An aromatic side chain, a phenylalanine on a helix, stands out in the binding site of the target, a STAS/SEC14 domain-containing protein from Cytophagales. The binder is a 73-residue minibinder. All structures and binding effects here are computed, not measured, and may be mistaken.

Target sequence: MISKSARSLYFENSIGRIWEEPEGFLRLEYRAGLREPVQFRALLTHAVQALSRRRWEKMLVDQREMAPLSPGEQEWMATEWLPRAVQEGGYRYGAILIANNVFARLAMNQYVMASRGQSHAYRTFETEETAVAWLLAQPKPLG

Starting binder sequence: NMRVKMNMKIYEDGSIERTFIITLEGEEAEKEADDLKNEIIEQAKDEGFEYDYKVEYGEDNTVTLYFQLLKKN

The two are predicted to dock like this:
Amino acid sequence: MISKSARSLYFENSIGRIWEEPEGFLRLEYRAGLREPVQFRALLTHAVQALSRRRWEKMLVDQREMAPLSPGEQEWMATEWLPRAVQEGGYRYGAILIANNVFARLAMNQYVMASRGQSHAYRTFETEETAVAWLLAQPKPLG
Amino acid sequence: NMRVKMNMKIYEDGSIERTFIITLEGEEAEKEADDLKNEIIEQAKDEGFEYDYKVEYGEDNTVTLYFQLLKKN
């Protein structure tokens, strides 16, 4: 018998994993270490596809072990990925488990500032419990 | 609030240089800048970087941190 409350692995590669949570959000987990560009783009593209397939709007992004976003990663996320995630994936609410590495937190802040103007809500958290509580409190999809 | 400009350069010999310019605003900016400065210093030590920094106090509750970190191979 398969439990309906178990999270389901949607995608995994050398730099991260995407889980579909039974509560109706994606969990995107970054592994430690530097990232090959093809793997980075693949992970994030699959996140968009998973949101679209499920018609979900919410992501928990676990950055605790994440190495800092490079300038190239930041630019691609801001100019290519995030617009697609919002428009094609329906991405509306992102809860970030902040990185342990302060350099990674600073790089993420730089990306967020470059990404202002998109219609998604973004908030950082120190604990998973608070991040999940915030995500589940956000409005349900409109249709 | 916080604005970050950062850069990283990896030299041919494997040395790594990181630079940060961080601007904080608001009534808590001085305390937040001090906390962040200490975190950056701690991380730099943990990763084996030598570091220099400067703090500038501006008008309207603005504080700017400048960091230069270097790790020789």
């Amino acid at each position: 018998m398969i439990s309906k409350s178990a999270r389901s692995l949607y995608f995994e590669n050398s730099i991260g994993r995407i889980w579909e949570e039974p509560e109706g959000f994606l969990r995107l987990e970054y592994r430690a270490g530097l990232r090959e560009p093809v793997q980075f783009r693949a992970l994030l593209t699959h996140a968009v596809q998973a949101l679209s397939r499920r018609r979900w709007e919410k992501m928990l992004v676990d950055q605790r072990e994440m190495a800092p976003l490079s300038p190239g990663e930041q630019e691609w996320m801001a100019t290519e990925w995030l617009p697609r995630a919002v428009q094609e994936g329906g991405y509306r609410y992102g809860a970030i488990l902040i990185a342990n590495n302060v350099f990674a937190r600073l790089a993420m802040n730089q990306y967020v500032m470059a990404s202002r103007g998109q219609s998604h809500a973004y908030r950082t958290f120190e604990t998973e419990e608070t991040a999940v509580a915030w995500l589940l409190a956000q409005p349900k999809p409109l249709g | 609030n916080m604005r970050v400009k950062m850069n990283m350069k990896i030299y041919e010999d494997g040395s790594i240089e990181r630079t940060f310019i961080i601007t904080l605003e608001g009534e808590e900016a001085e305390k937040e800048a001090d906390d962040l400065k200490n975190e950056i210093i701690e991380q730099a030590k943990d990763e084996g970087f030598e570091y220099d920094y400067k703090v500038e106090y501006g008008e309207d509750n603005t504080v700017t941190l400048y960091f230069q970190l270097l790790k020789k191979n």

In the starting model, binder R18, F20, Q43, E47 and L69 surround target F103, while binder V4, M6, F20, I22, L36 and I40 meet target L106, a helical turn away. Binder E39 forms a salt bridge with target R105, and binder E47 hydrogen-bonds to target N101. Each candidate is made from, and compared with, the parent sequence, meaning the best design so far.

The first candidate carries V4->F in strand 1, where valine rests against target L106 and N109. With this mutation in place, the binder is predicted to underperform the parent sequence. The phenylalanine keeps both contacts and adds target Q110, so the cost may lie in accommodating a bulkier side chain.

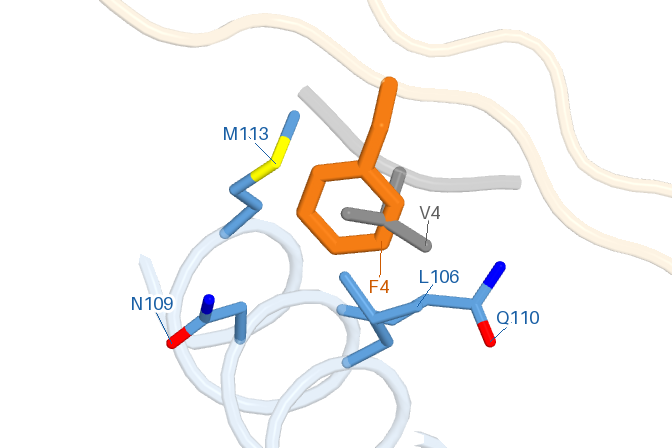
V4->F near target L106, N109, Q110 and M113, with the old side chain gray, the new one orange and target residues blue. Here and below, any dashes link polar atoms that lie close in one sampled model; the text goes by what most predictions agree on, which may be fewer bonds.

M6->E and Q43->L are tested together. In strand 1, M6 touches target L106, A107 and Q110; in helix 1, Q43 lies against target N101, V102 and F103. The variant shows greatly reduced predicted binding. No reliable complex emerges, and either a charge beside nonpolar target residues or the loss of the glutamine amide could be responsible.

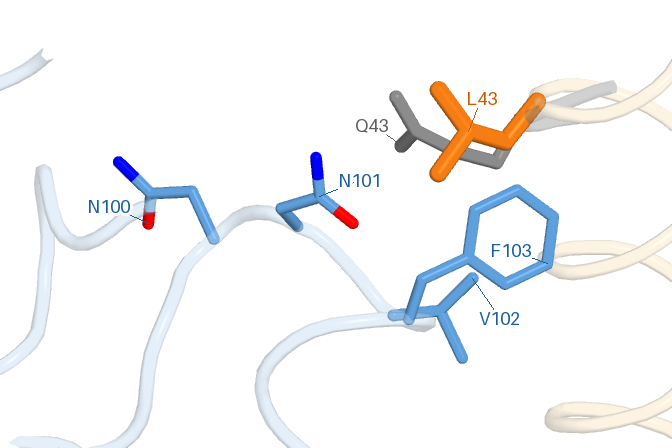
Q43->L with target N100, N101, V102 and F103.

R3->E changes a strand 1 residue that grazes target N109, and L69->N a strand 4 residue that contacts target F103. Against the target, this form performs far worse than the parent sequence in the prediction. E3 skims target N109 and M113, while N69 has no lasting contact. Binder I40 gains target F103, but binder M6 loses target L106 and A107. Removing nonpolar surface beside F103 is a plausible cause, although the charge reversal may contribute.

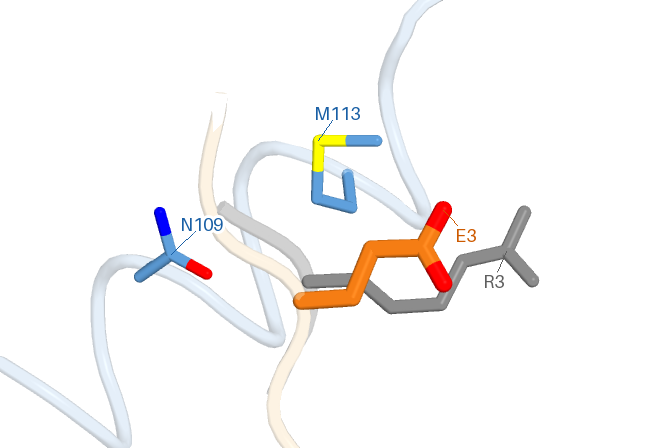
R3->E with target N109 and M113.

I22->L alters a strand 2 residue that sits against target L106. Predicted binding after this mutation is tentatively unchanged, and the parent sequence is retained. Leucine makes the same contact, suggesting that either branching pattern fits at this size.

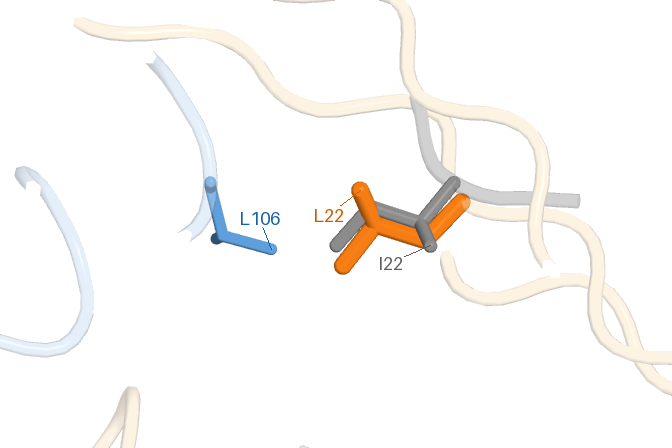
I22->L beside target L106.

E47->D shortens the helix 1 residue that hydrogen-bonds to target N101 and leans on target F103. The net result is poorer predicted binding. Aspartate only brushes those residues and loses the hydrogen bond. Since the charge is preserved, the extra reach of glutamate probably matters.

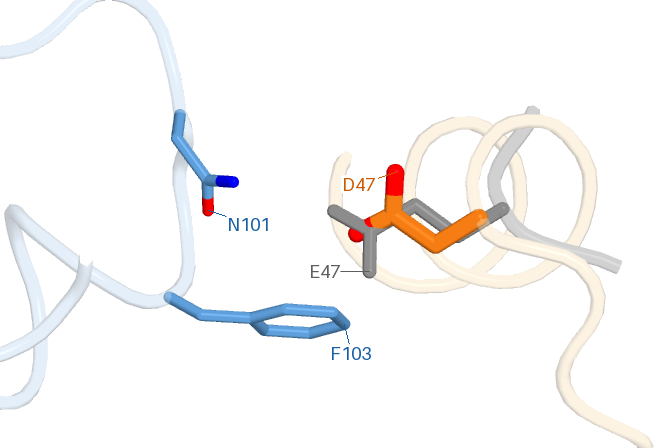
E47->D with target N101 and F103.

The next candidate combines L36->D, at a helix 1 contact with target L106, and L69->M, beside target F103. With both in place, the modelled binder falls far short of the parent sequence. Methionine still meets F103, but D36 makes no stable contact and binder M6 loses target L106. A carboxylate is likely a poor partner for that leucine, though the two mutations are not separated.

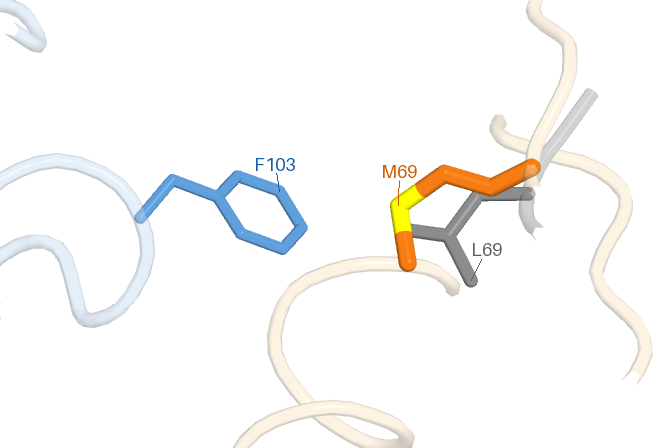
L69->M beside target F103.

F20->N replaces the strand 2 ring that spans target F103 and L106. It comes with E39->Y in helix 1, where glutamate touches target V102 and pairs with target R105. This variant shows sharply reduced computed binding. It cannot be placed on the target with confidence; the loss of a central aromatic ring, of the salt-bridging charge, or of both may explain why.

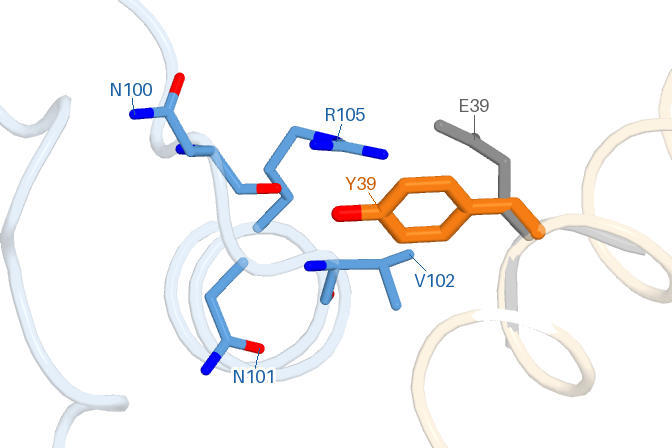
E39->Y, with the variant laid onto the earlier design's pose, near target N100, N101, V102 and R105.

L36->K and L69->E put charges in place of leucines that contact target L106 and F103, respectively. This form is predicted to perform much worse than the parent sequence. Its binding position is uncertain, consistent with the cost of stripping water from charged groups next to a nonpolar patch.

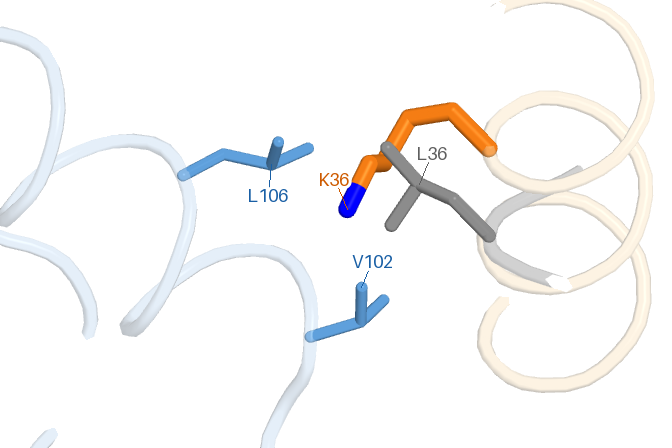
L36->K with target V102 and L106.

I22->Y introduces an aromatic ring where isoleucine meets target L106. Predicted binding after the mutation is greatly reduced. Tyrosine still touches L106, but binder V4 loses that residue and binder F20 loses target F103. Given that leucine is tolerated here, the larger ring probably displaces its neighbours.

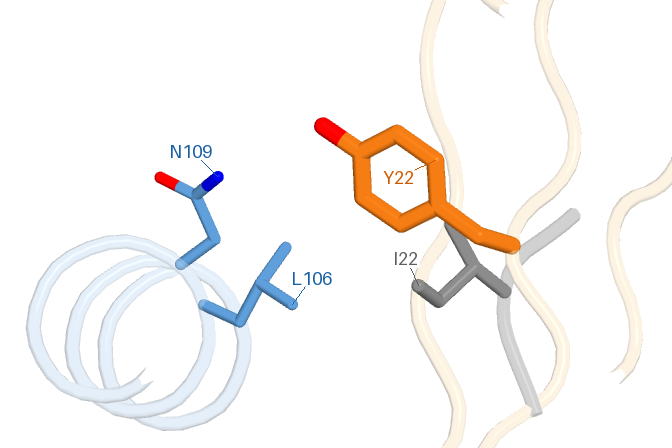
I22->Y with target L106 and N109.

L69->V trims the strand 4 side chain that lies against target F103. The outcome is improved predicted binding, and this candidate becomes the parent sequence. Valine keeps the F103 contact, while target L106 gains binder M2 and loses binder M6. A compact, beta-branched residue suits a strand and may let the target ring settle more comfortably while keeping its surroundings nonpolar.

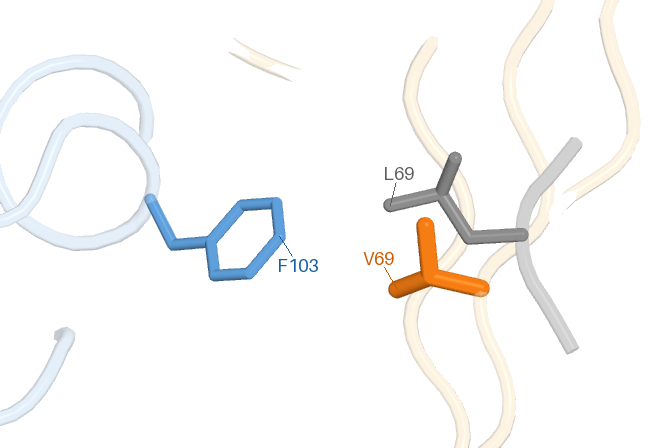
L69->V beside target F103.

R18->Y is paired with D52->E. In the current parent sequence, R18 in strand 2 contacts target P68 and F103, whereas D52 in strand 3 has no persistent partner on the target. With both mutations in place, the binder is predicted to outbind the parent sequence, and both are carried forward. Y18 keeps the same partners, E52 remains unengaged, and binder Q43 gains a hydrogen bond to the backbone of target V102. Tyrosine may fit the proline and phenylalanine rings better than flexible arginine does, but neither mutation is tested alone.

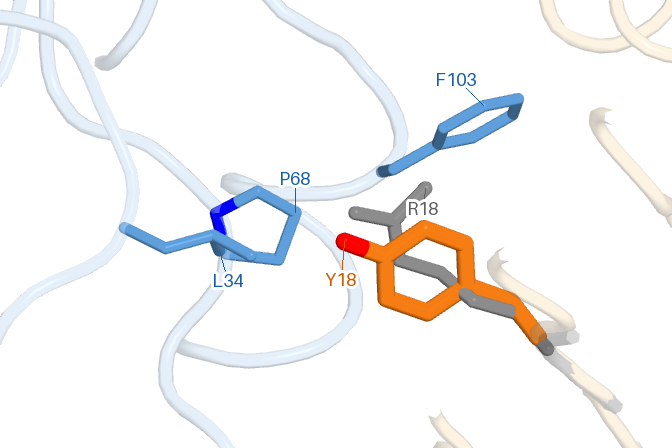
R18->Y with target L34, P68 and F103.

F49->L changes a loop residue whose ring rests on target F103. The variant shows reduced binding in the model. Leucine retains the contact and binder I40 also reaches F103, but binder Y18 loses it, and the hydrogen bond from binder Q43 to target V102 disappears. The loop phenylalanine may help hold this cluster in position.

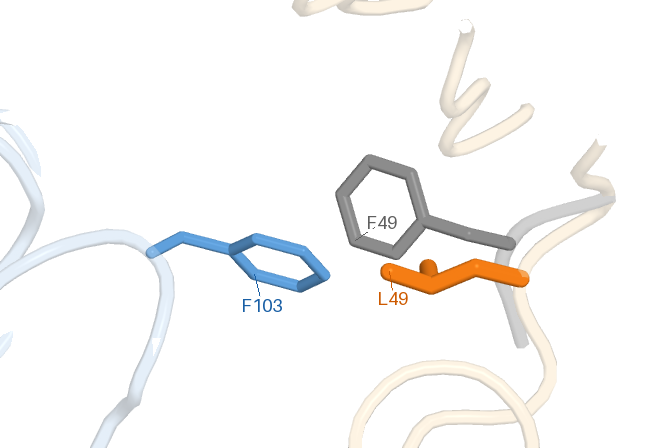
F49->L beside target F103.

V4->F, at the contact with target L106 and N109, now accompanies Y18->M, at the contact with target P68 and F103. Against the target, this form is computed to perform far worse than the parent sequence. F4 adds target Q110 and M113, M18 keeps only F103, and binder M6 loses target P71. V4->F alone is unfavorable in the starting design, and giving up the tyrosine ring may compound that cost.

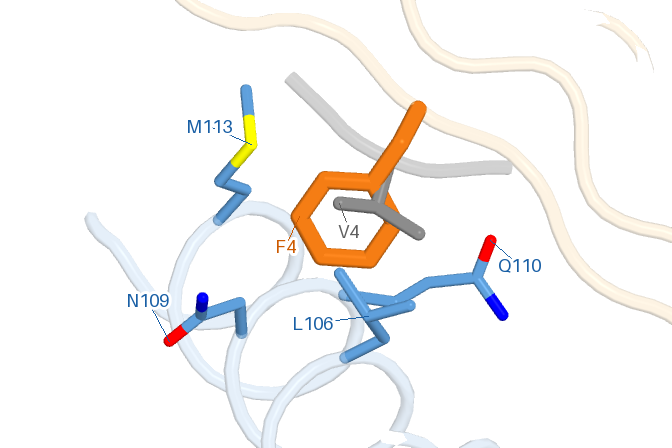
V4->F with target L106, N109, Q110 and M113.

Q68->N shortens a binder residue in strand 4 that has no regular contact with the target. Binding afterwards is expected to be about the same, so the parent sequence stands. Asparagine also stays clear of the target, which probably accounts for the neutral result.

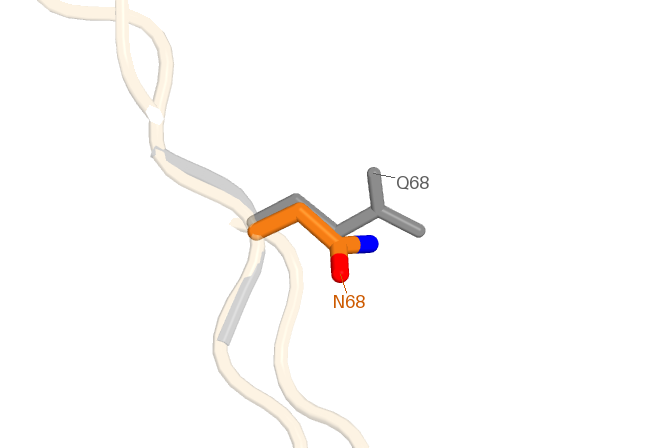
Q68->N, with no target residue close enough to be drawn.

I10->V affects a strand 1 residue that only skims target L34, and I40->L a helix 1 residue set against target V102 and L106. Overall, predicted binding is essentially unaffected, and neither is kept. V10 remains marginal, L40 adds target F103 to its contacts, and binder I22 loses target L106. These conservative changes seem to redistribute the packing without improving it.

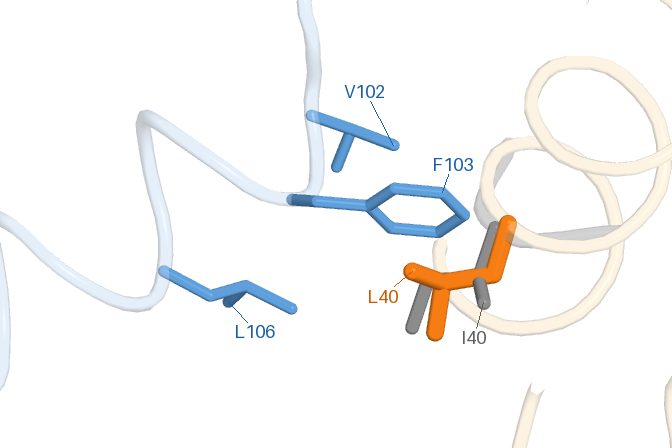
I40->L with target V102, F103 and L106.

Y18->V exchanges the ring that meets target P68 and F103 for a short, branched side chain. With it in place, the binder is predicted to trail the parent sequence by a wide margin. Valine makes no sustained contact, binder V69 loses target F103, and target P71 passes from binder M6 to M8. Position 18 apparently needs reach, which both arginine and tyrosine supply.

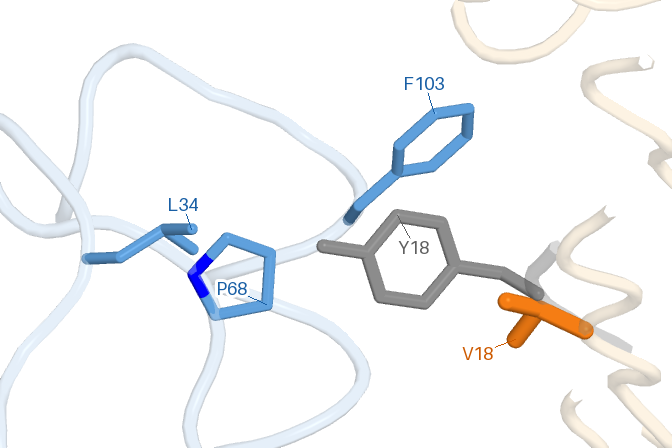
Y18->V with target L34, P68 and F103.

I10->L alters the strand 1 residue in glancing contact with target L34. The variant shows about the same predicted binding and is not adopted. Leucine gives up even that light touch, suggesting that it contributes little.

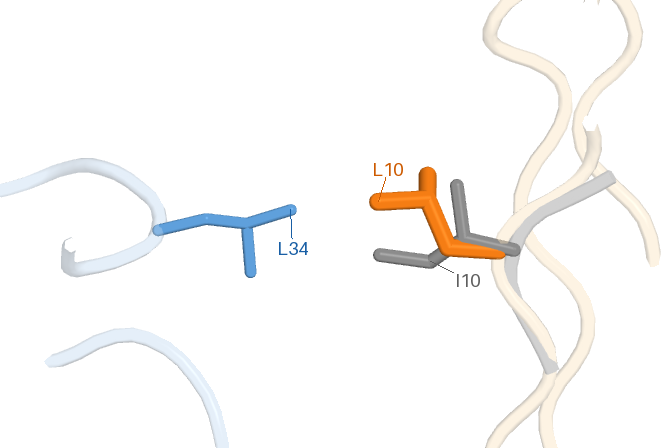
I10->L near target L34.

Y18->A and I22->Q both fall in strand 2, where tyrosine contacts target P68 and F103 and isoleucine contacts target L106. In the prediction, this form performs far below the parent sequence. No dependable bound arrangement is found. Alanine probably lacks the necessary reach, and glutamine brings a polar amide to a nonpolar contact, but their shares of the loss are unknown.

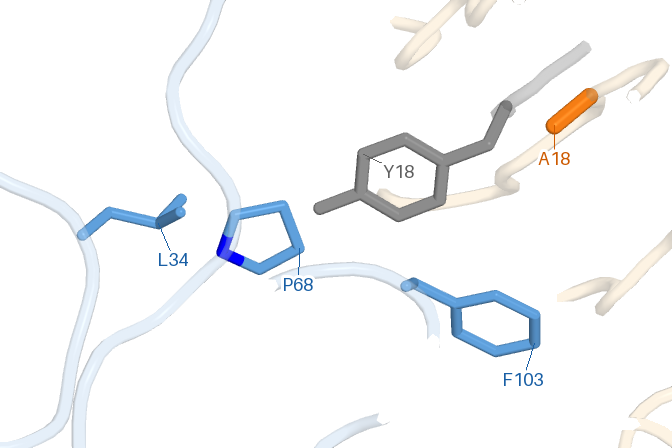
Y18->A with target L34, P68 and F103.

R3->Q in strand 1 and A44->F in helix 1 replace residues that lightly brush target N109 and F103, respectively. Computed binding after these mutations is much reduced. Q3 stays peripheral, while binder F44 and I40 now press against target F103 and binder Q43 hydrogen-bonds to target N101. In exchange, binder Y18 loses F103, I40 loses target L106, and binder E47 loses its hydrogen bond to N101. Crowding by the new ring is a reasonable inference, although R3->Q cannot be excluded.

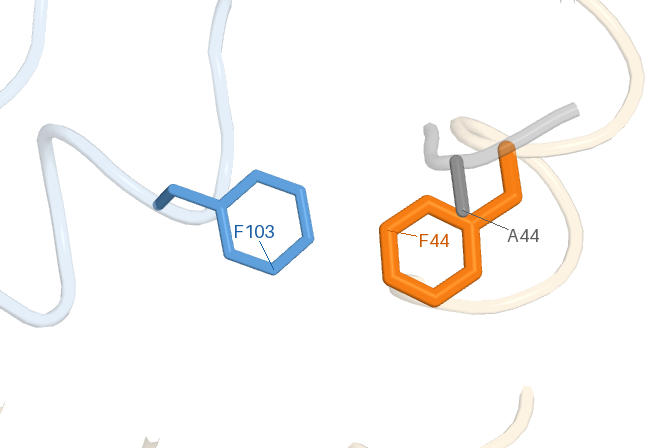
A44->F beside target F103.

The best design overall carries R18->Y, D52->E and L69->V. It is predicted to bind far better than the starting design, and its interface is modelled with confidence.

Final binder sequence: NMRVKMNMKIYEDGSIEYTFIITLEGEEAEKEADDLKNEIIEQAKDEGFEYEYKVEYGEDNTVTLYFQVLKKN

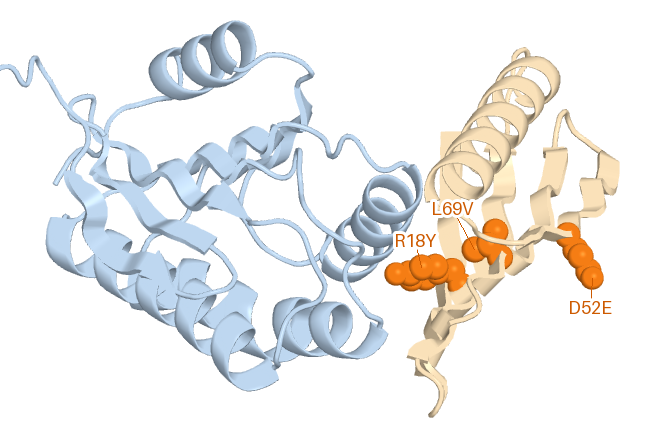
The final complex, with the target pale blue, the binder pale orange and the side chains that differ from the start as orange spheres.

The predictions favor a closely fitted, mostly nonpolar surface around target F103 and L106. Binder F20 spans both. Around F103, the preferred set includes aromatic rings at binder positions 18 and 49 and a compact valine at 69, with Y18 also reaching target P68. Around L106, it is small to medium aliphatic side chains at binder positions 4, 22, 36 and 40, with leucine tolerated in place of isoleucine. Along strand 1, binder M2 meets target N109, M8 meets target S70, and M6 touches target P71 and makes a backbone hydrogen bond to target Q110.

At the polar rim, the favored design keeps long side chains on helix 1: E39 for the salt bridge to target R105, Q43 for the backbone of target V102, and E47 for target N101. Only E47 is tested alone, and there length appears to matter.

The predictions disfavor aromatic bulk at binder positions 4 and 22, and the smaller replacements tried at 18, 47 and 49. Paired mutations also argue, less directly, against a large ring at 44 and against polar or charged residues at 6, 20, 22, 36 and 69. Several candidates reach additional target residues yet are predicted to bind worse, so a new contact is best judged by what it does to the packing and hydrogen bonds around it.